Q: The target is a META domain-containing protein from an unclassified Mesorhizobium.

Target sequence: MLKMVTPSTEPTASVVDQLWLVDYIDGIGAIAAPQATFRVSGAGKAGGSGPCNTYFATAKLDGQTIAIRDIGSTYKACAPEVMAEEKALFDALAKAASYRVDAGKLIIVDKDGREILRFSAAS

Starting minibinder sequence: DNAKFYRRFFKYFGKILKTPEEDAAFDEFFLEVVLDKDYDDDEDMEKEIEKLLKEFKKFLKKELKRLKAAQ

Modelled complex:
């Protein structure tokens, strides 16, 4: 398990053990409803609602890098547009390379620096 | 191996959840109780899932009661 490292301006307390609501997914765009969720622990685990299925993943955070692997979920069927949102979420999570927090939003970018996910803190 | 445990856990619990209220309770139970725990030993997988089922049934009863009171 990699230890959280904050060698620069990264606000670690605002990222881990916070429930995040998904506001934007690459391939879908802005999300109003239903919103998926995402939580990452300091122990390298992530999960939430996708929003159809409950999901788990492993997550390695090191400085501003993030790698999300081993995504698994329950196997419910929901409406086609909800299933498309969930697939896009899982595809985006698998592409995650780095993250930042900006104005209370969690932003995940791919290896090319493109924003692929954006989150708001849940309550 | 945590990934193997969670896949087995989700397969089991996905079959027993029938209502939106149960789904919501399971999401919360997973995030609050299950996600932060380590499940390192495959030999104990079935025993640990059975333990979590008992815990979930208690949690679910409380959550369903709470949700009805909030209606």
């Amino acid at each position: 398990m990699l230890k959280m490292v904050t060698p620069s301006t990264e606000p670690t307390a605002s990222v881990v053990d916070q429930l995040w609501l998904v506001d934007y997914i690459d391939g879908i765009g802005a999300i109003a409803a239903p919103q998926a969720t995402f939580r990452v622990s300091g122990a390298g685990k992530a999960g939430g609602s996708g929003p159809c299925n409950t999901y788990f993943a492993t997550a390695k955070l090191d400085g501003q890098t993030i790698a999300i692997r081993d995504i698994g979920s329950t196997y419910k069927a929901c409406a086609p547009e909800v299933m498309a949102e969930e697939k896009a979420l899982f595809d985006a999570l698998a592409k995650a390379a780095s993250y930042r927090v900006d104005a209370g939003k969690l932003i995940i970018v791919d290896k090319d620096g493109r924003e692929i996910l954006r989150f708001s803190a849940a309550s | 191996d945590n990934a193997k445990f969670y896949r087995r856990f989700f397969k089991y619990f996905g079959k027993i959840l029938k209502t939106p209220e149960e789904d919501a309770a399971f999401d919360e139970f997973f995030l609050e109780v299950v996600l932060d725990k380590d499940y390192d030993d495959d030999e104990d997988m079935e025993k640990e899932i059975e333990k979590l089922l008992k815990e979930f049934k208690k949690f679910l009863k409380k959550e369903l009661k709470r949700l009805k009171a909030a209606q």

A: All structures and binding effects here are computational predictions, not experimental measurements.

Q: The binder's Tyr6, in helix 1, rests against target Phe56. What happens to binding if we go with Y6E?

A: It is predicted to weaken, so the starting design remains the parent. The mutant cannot be placed reliably on the target. In this background, glutamate may be a poor exchange for an aromatic contact.

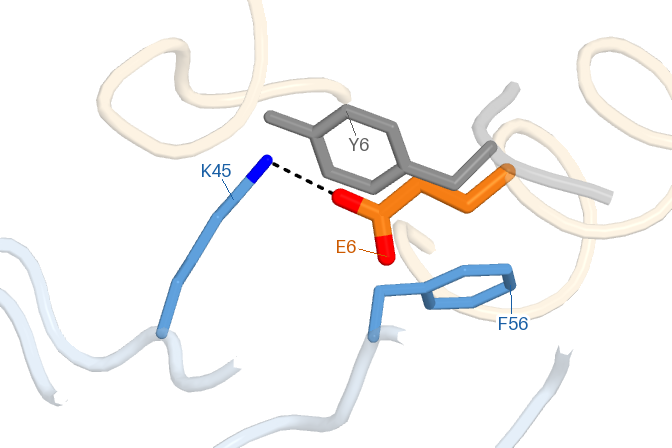
Y6E is shown near target Lys45 and Phe56, with the old side chain gray, the new one orange and target residues blue. Each close-up shows one of several predicted models, with close polar atoms joined by dashes; the text follows the consensus of the predictions, so the two can differ.

Q: Binder Asp27, in helix 2, hydrogen-bonds to target Thr54. Is binding gained or reduced with D27N?

A: Gained, in the prediction, and this mutant becomes the parent. Asn27 keeps that bond and adds one to the backbone of target Gly48, while binder Leu31 settles against target Gly47 and Gly48. The amide probably helps because it can donate a hydrogen bond, which a carboxylate cannot.

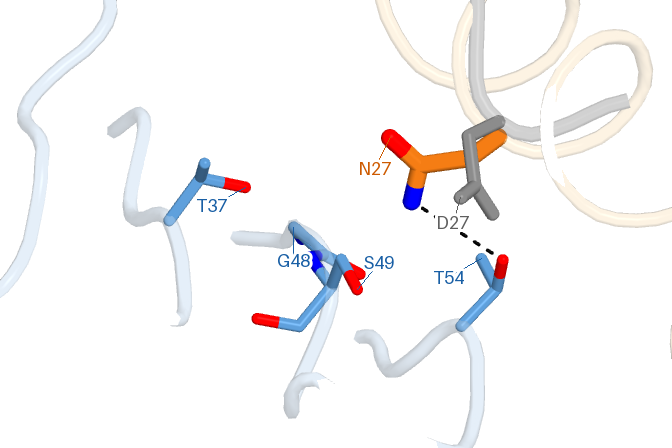
D27N is shown with target Gly48, Ser49 and Thr54.

Q: Binder Tyr6 touches target Phe56, and the binder's loop residue Asp38 forms a salt bridge with target Lys45. How would you categorise Y6V plus D38L: affinity-enhancing, affinity-reducing or affinity-neutral?

A: Affinity-reducing, as modelled. Both new side chains touch target Phe56, and Leu38 also meets target Lys45. However, that lysine loses the salt bridge and its backbone hydrogen bond with binder Lys37. The added nonpolar contact may not repay those losses.

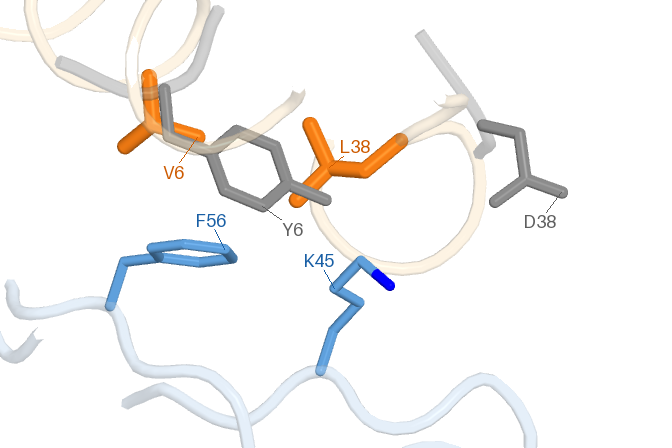
Y6V and D38L are shown with target Lys45 and Phe56.

Q: Lys37, in the binder's loop, makes a backbone hydrogen bond to target Lys45. True or false: K37E would outperform the parent.

A: False, the two are predicted to tie, and the parent stays. Glu37 makes the same bond, which plausibly depends little on the side chain's charge.

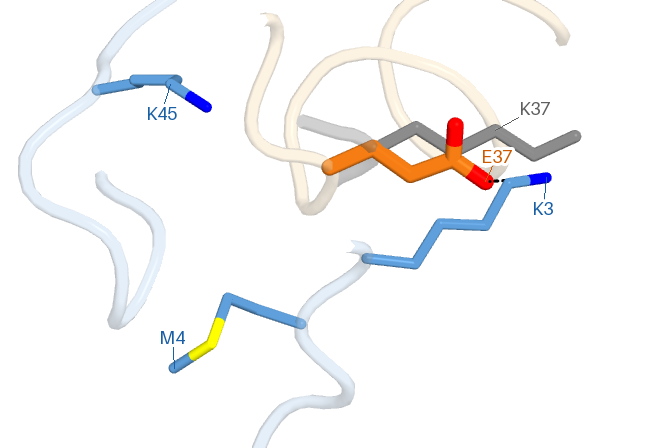
K37E is shown with target Lys3, Met4 and Lys45.

Q: Binder Leu31, in helix 2, lies over target Gly47 and Gly48 and makes a backbone hydrogen bond to target Arg39. In which direction, if any, does L31K move binding?

A: Sharply downward in the prediction, with no dependable bound arrangement. The glycines leave a flat patch of strand that leucine can cover. Lysine probably brings an unwelcome charge onto it, close to the target's positive Arg39.

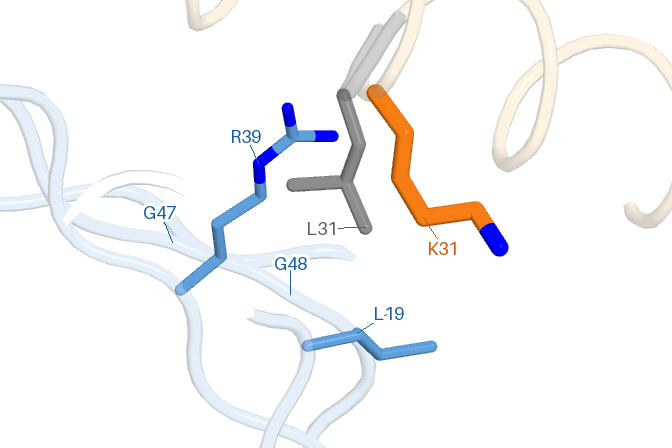
L31K is shown with target Leu19, Arg39, Gly47 and Gly48.

Q: Binder Phe10, in helix 1, nestles among target Thr54, Tyr55, Phe56, Ser73 and Thr74. What happens with F10Y?

A: Predicted binding gets weaker. Of those target residues, Tyr10 keeps only Ser73 and Thr74. The added hydroxyl seems not to fit, displacing the ring from the strand that carries the others.

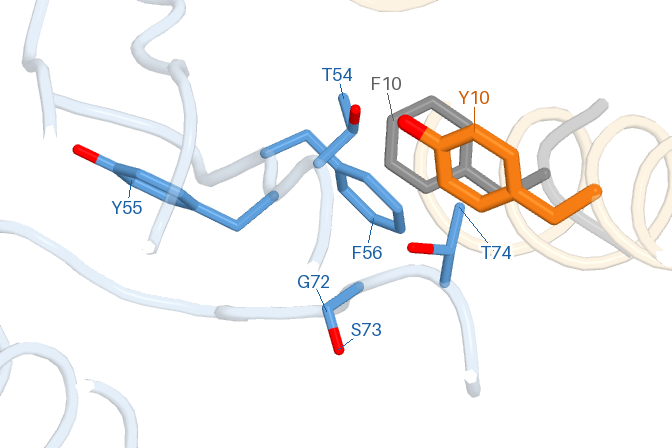
F10Y is shown with target Thr54, Tyr55, Phe56, Ser73 and Thr74.

Q: In the binder's helix 2, Leu31 covers the target's glycine patch and Leu35 touches target Lys45 and Ala46. Is binding gained or reduced with L31A plus L35F?

A: Reduced, as computed. Phe35 extends its contacts to target Arg39 and Ser41 and adds a backbone hydrogen bond to target Lys45. Ala31 keeps its backbone bond to target Arg39 but no longer reaches the glycines, a loss that may outweigh the gains.

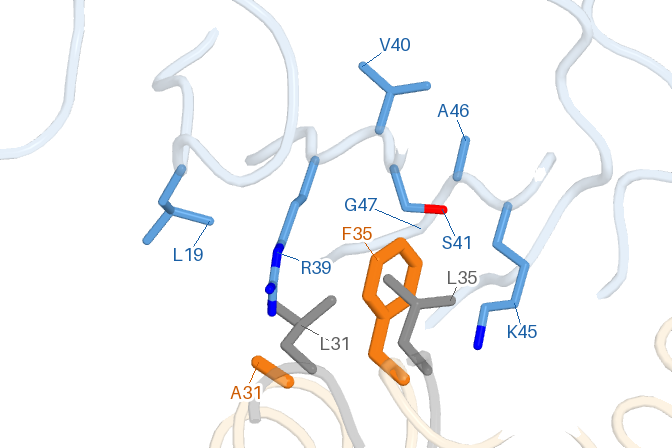
L31A and L35F are shown with target Arg39, Ser41, Lys45, Ala46 and Gly47.

Q: Binder Tyr6 leans on target Phe56, and binder Lys37 has its backbone bond to target Lys45. Which category fits Y6E and K37E together?

A: Affinity-enhancing, by prediction, and both are carried forward. Glu6 touches target Phe56 and forms a salt bridge with target Lys45, while Glu37 keeps its bond. Binder Val34 and Leu35 gain backbone hydrogen bonds to target Lys45 and Ser41 respectively, though some contacts go, including binder Asp38's salt bridge. The new charge pair may help, but neither substitution is favored alone. The lone Y6E mutant also lacks binder Asn27, so context appears to matter.

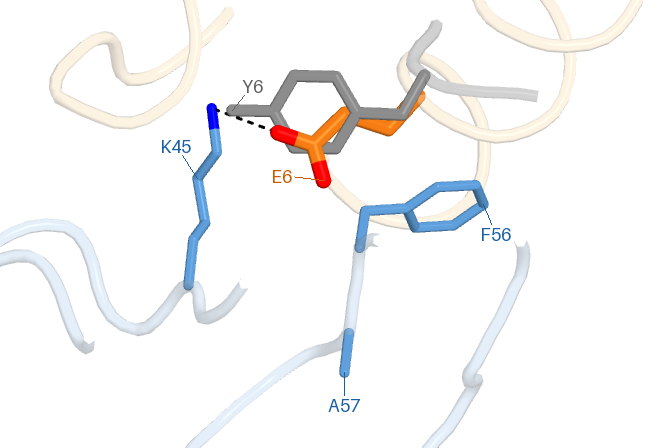
Y6E is shown with target Lys45, Phe56 and Ala57.

Q: Binder Leu35 now sits against target Arg39, Lys45 and Ala46, with a backbone bond to target Ser41. True or false: L35A would outperform the parent.

A: False, it is expected to underperform by a wide margin. No convincing complex emerges, probably because alanine is too short to fill the space between the target's arginine and lysine side chains.

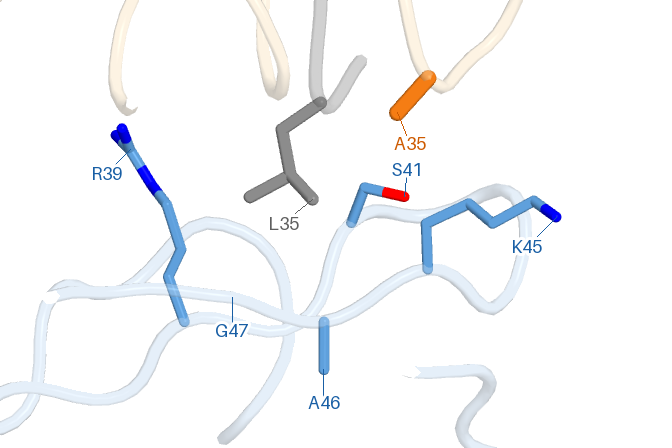
L35A is shown with target Arg39, Ser41, Lys45 and Ala46.

Q: Binder Arg7, in helix 1, lies against target Phe56 and hydrogen-bonds to the backbone of target Asp70. Which way, if any, does binding move with R7E?

A: Downward: modelled binding deteriorates greatly. Glu7 still touches the ring, but the hydrogen bond disappears, as does binder Val34's bond to target Lys45. Glutamate cannot replace arginine as a donor, and target Asp70 may also repel it.

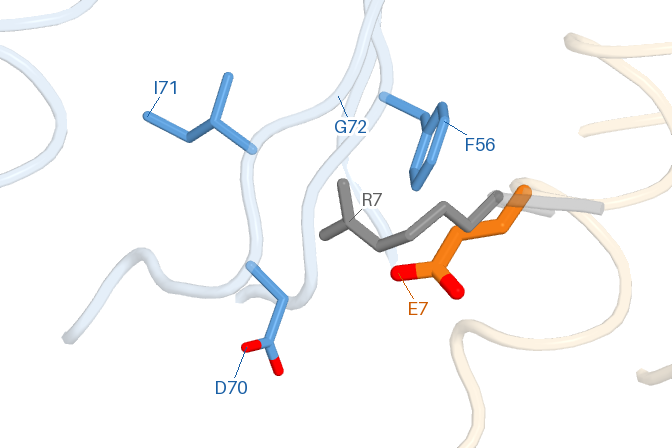
R7E is shown with target Phe56, Asp70, Ile71 and Gly72.

Q: Binder Glu6 touches target Phe56 and pairs with target Lys45, which also bonds to the backbone of Val34 in the binder's helix 2. What happens with E6Q plus V34A?

A: Binding is predicted to weaken. Gln6 keeps the ring contact without the salt bridge, and Ala34 has no lasting contact. Hydrogen bonds shift elsewhere, and binder Asp36 loses its salt bridge to target Arg39. Lost charge pairing is a plausible cause, though the substitutions cannot be separated.

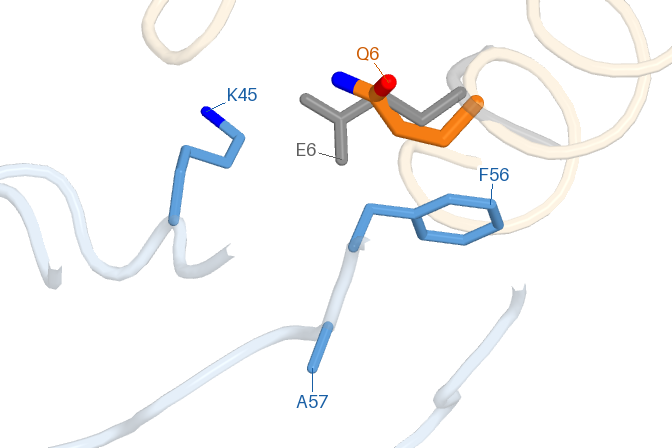
E6Q is shown with target Lys45, Phe56 and Ala57.

Q: Binder Phe10 fills its site between target Phe56 and Thr74. Asp36, in the binder's loop, pairs with target Arg39 but lies near the like-charged target Asp17. Is binding gained or reduced with F10Q plus D36Q?

A: Greatly reduced, in the prediction, and the binder's placement becomes uncertain. Replacing a well-packed ring with a polar amide is a likely cause, although removing the aspartate's charge could contribute.

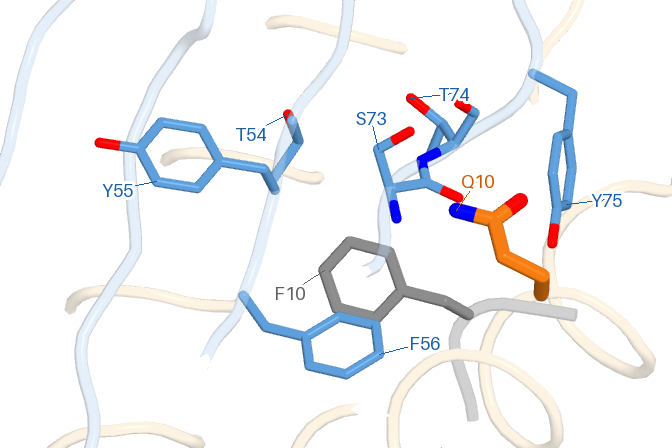
F10Q, laid onto the parent's pose, is shown with target Thr54, Tyr55, Phe56, Ser73 and Thr74.

Q: Binder Leu31 touches target Gly48, and binder Leu35 touches target Arg39, Lys45 and Ala46. How would you categorise L31F plus L35F?

A: Affinity-neutral, as computed, so the leucines stay. Phe31 spreads over target Arg39, Gly47, Gly48 and Thr54, and Phe35 adds packing against target Ser41, but both positions lose their backbone hydrogen bonds. This surface seems to accept larger nonpolar groups without rewarding them.

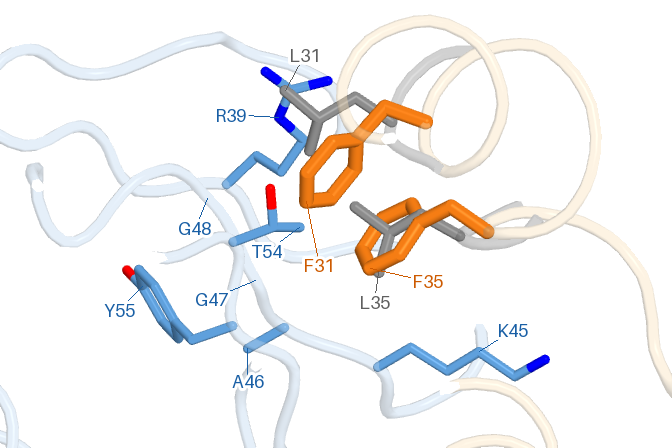
L31F and L35F are shown with target Arg39, Lys45, Ala46, Gly47, Gly48 and Thr54.

Q: Binder Glu6 pairs with target Lys45, and both it and binder Phe10 contact target Phe56. True or false: E6S plus F10M would outperform the parent.

A: False, it is predicted to fall far short, with no trustworthy binding mode. Serine cannot form the salt bridge, and flexible methionine may be a poor stand-in for a flat ring. Either could be responsible.

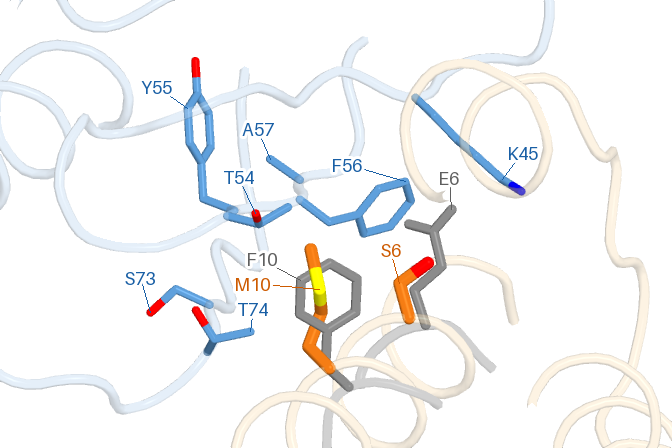
E6S and F10M are shown with target Lys45, Thr54, Phe56 and Thr74.

Q: The binder's Tyr12, in helix 1, and Lys51, in helix 3, make no consistent contact with the target. What is the direction of any change with Y12V plus K51E?

A: Upward: predicted binding improves, and this mutant becomes the parent. Neither new residue engages the target. Elsewhere, binder Asn2 trades contact with target Lys45 for a backbone hydrogen bond to target Asp70, and binder Ala3 shifts onto target Phe56. The effect may be indirect; the contacts do not clearly explain it.

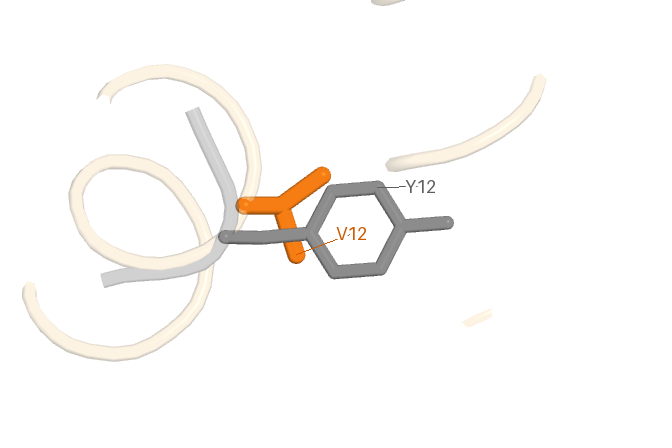
Y12V is shown with no target residue near enough to draw.

Q: Binder Leu31 covers target Gly47 and Gly48 in this parent. What happens if we go with L31Y?

A: Modelled binding gets much weaker, and no reliable complex forms. Phenylalanine is tolerated here alongside L35F in an earlier parent, so the trouble may be burying the hydroxyl more than fitting the ring.

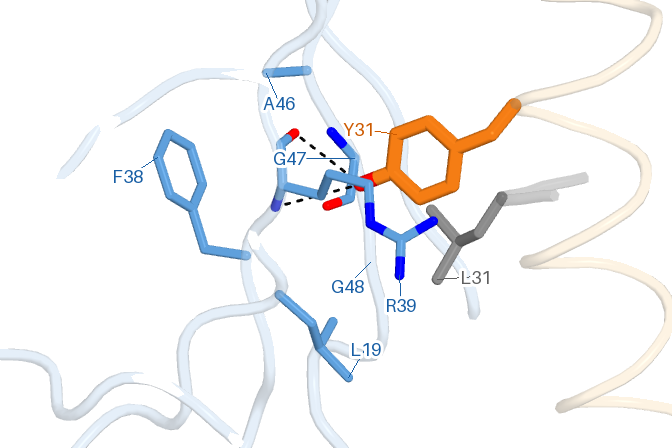
L31Y is shown with target Leu19, Arg39, Gly47 and Gly48.

Q: In the binder's helix 2, Asp23 forms a salt bridge with target Lys76, and Asn27 hydrogen-bonds to target Gly48 and Thr54. Is binding gained or reduced with D23E plus N27K?

A: Heavily reduced, by prediction. Glu23 keeps the salt bridge but loses close packing against the lysine, and Lys27 exchanges both hydrogen bonds for one to target Ser49. Losing the short amide's fit probably matters, though neither substitution is isolated.

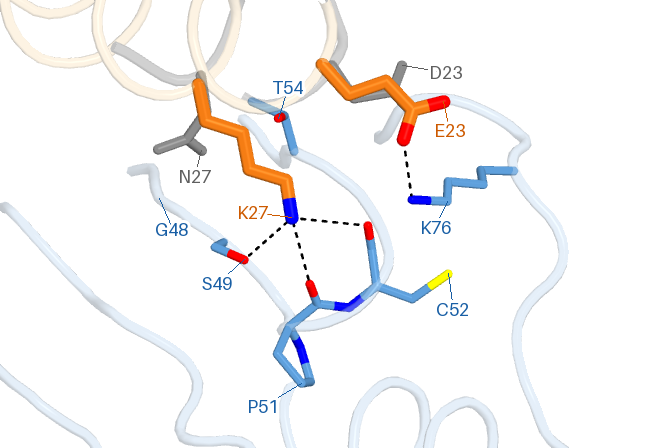
D23E and N27K are shown with target Gly48, Ser49, Thr54 and Lys76.

Q: Binder Phe10 occupies its site beside target Tyr55 and Phe56, and binder Asp23 pairs with target Lys76. Which category fits F10Y plus D23E?

A: Strongly affinity-reducing, as modelled, with no well-defined docking. This agrees with the earlier setback for F10Y alone, and the longer acid may add to the cost.

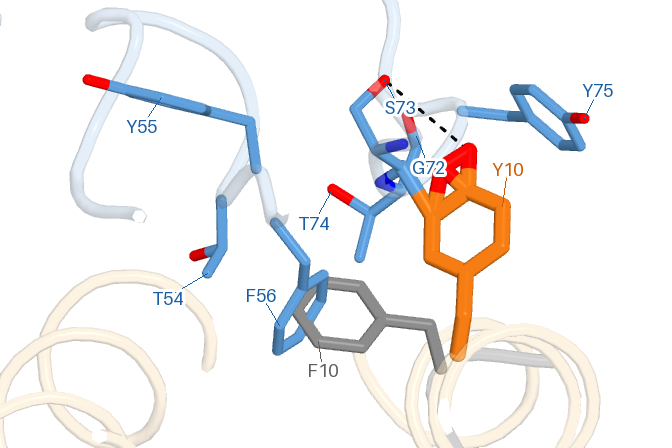
F10Y is shown with target Thr54, Tyr55, Phe56, Ser73 and Thr74.

Q: Asn2, in the binder's opening loop, has a backbone bond to target Asp70, and binder Asp23 has its salt bridge to target Lys76. True or false: N2K plus D23Q would outperform the parent.

A: False, it is expected to underperform. Lys2 only grazes target Thr58 and Asp70. Gln23 still lies against target Lys76 and hydrogen-bonds to target Thr74, but that probably cannot replace the lost salt bridge and backbone bond.

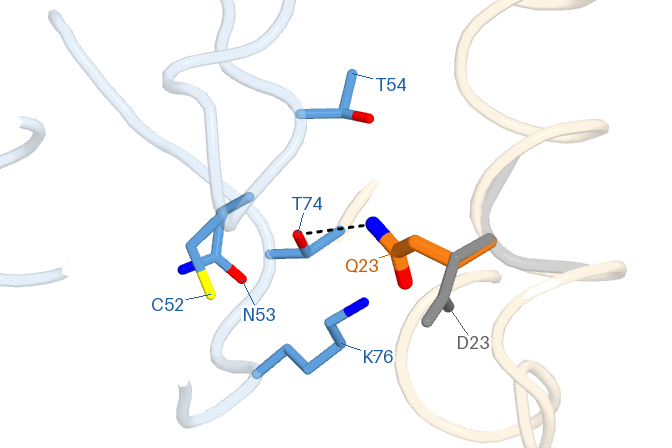
D23Q is shown with target Thr54, Thr74 and Lys76.

Q: Which design comes out best overall?

A: The one carrying Y6E, Y12V, D27N, K37E and K51E. It is predicted to bind far better than the start, and its interface is modelled with confidence.

Final sequence: DNAKFERRFFKVFGKILKTPEEDAAFNEFFLEVVLDEDYDDDEDMEKEIEELLKEFKKFLKKELKRLKAAQ

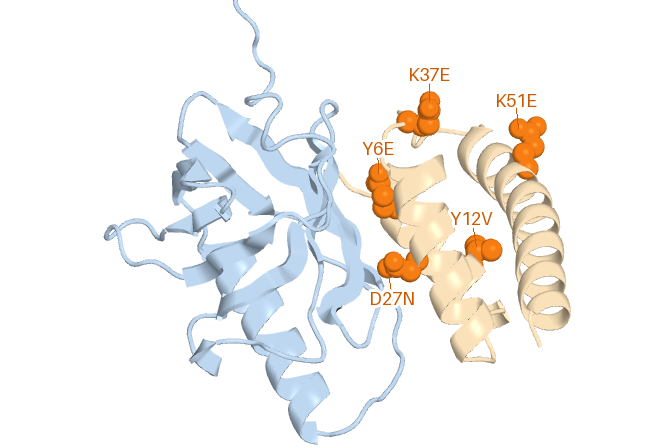
The whole final complex is shown with the target pale blue, the binder pale orange and the side chains that differ from the start as orange spheres.

Q: What does this target want from a binder?

A: The predictions favor a nonpolar center laid across the target's strands. Binder Phe10 fits among target Thr54, Tyr55, Phe56, Ser73 and Thr74, flanked by binder Phe26 and Phe30, which no mutant tests. Binder Leu31 covers target Gly47 and Gly48, and binder Leu35 meets target Arg39, Lys45 and Ala46. Phenylalanines at both leucine positions do about as well.

Around that center, they favor matched polar side chains on the binder: an amide at 27 for target Gly48 and Thr54, arginine at 7 for the backbone of target Asp70, and aspartate at 23 for target Lys76, though that last preference rests on double mutants. Glutamate at 6 pairs with target Lys45, but its benefit appears only alongside binder Asn27 and Glu37.

They disfavor tyrosine at binder positions 10 and 31, lysine at 31, alanine at 35 and glutamate at 7. Double mutants that remove the ring at 10 or shrink the side chain at 31 also fare poorly. Overall, the predictions favor keeping the center well filled and free of added hydroxyls or charges, with polar groups placed where the target offers a partner.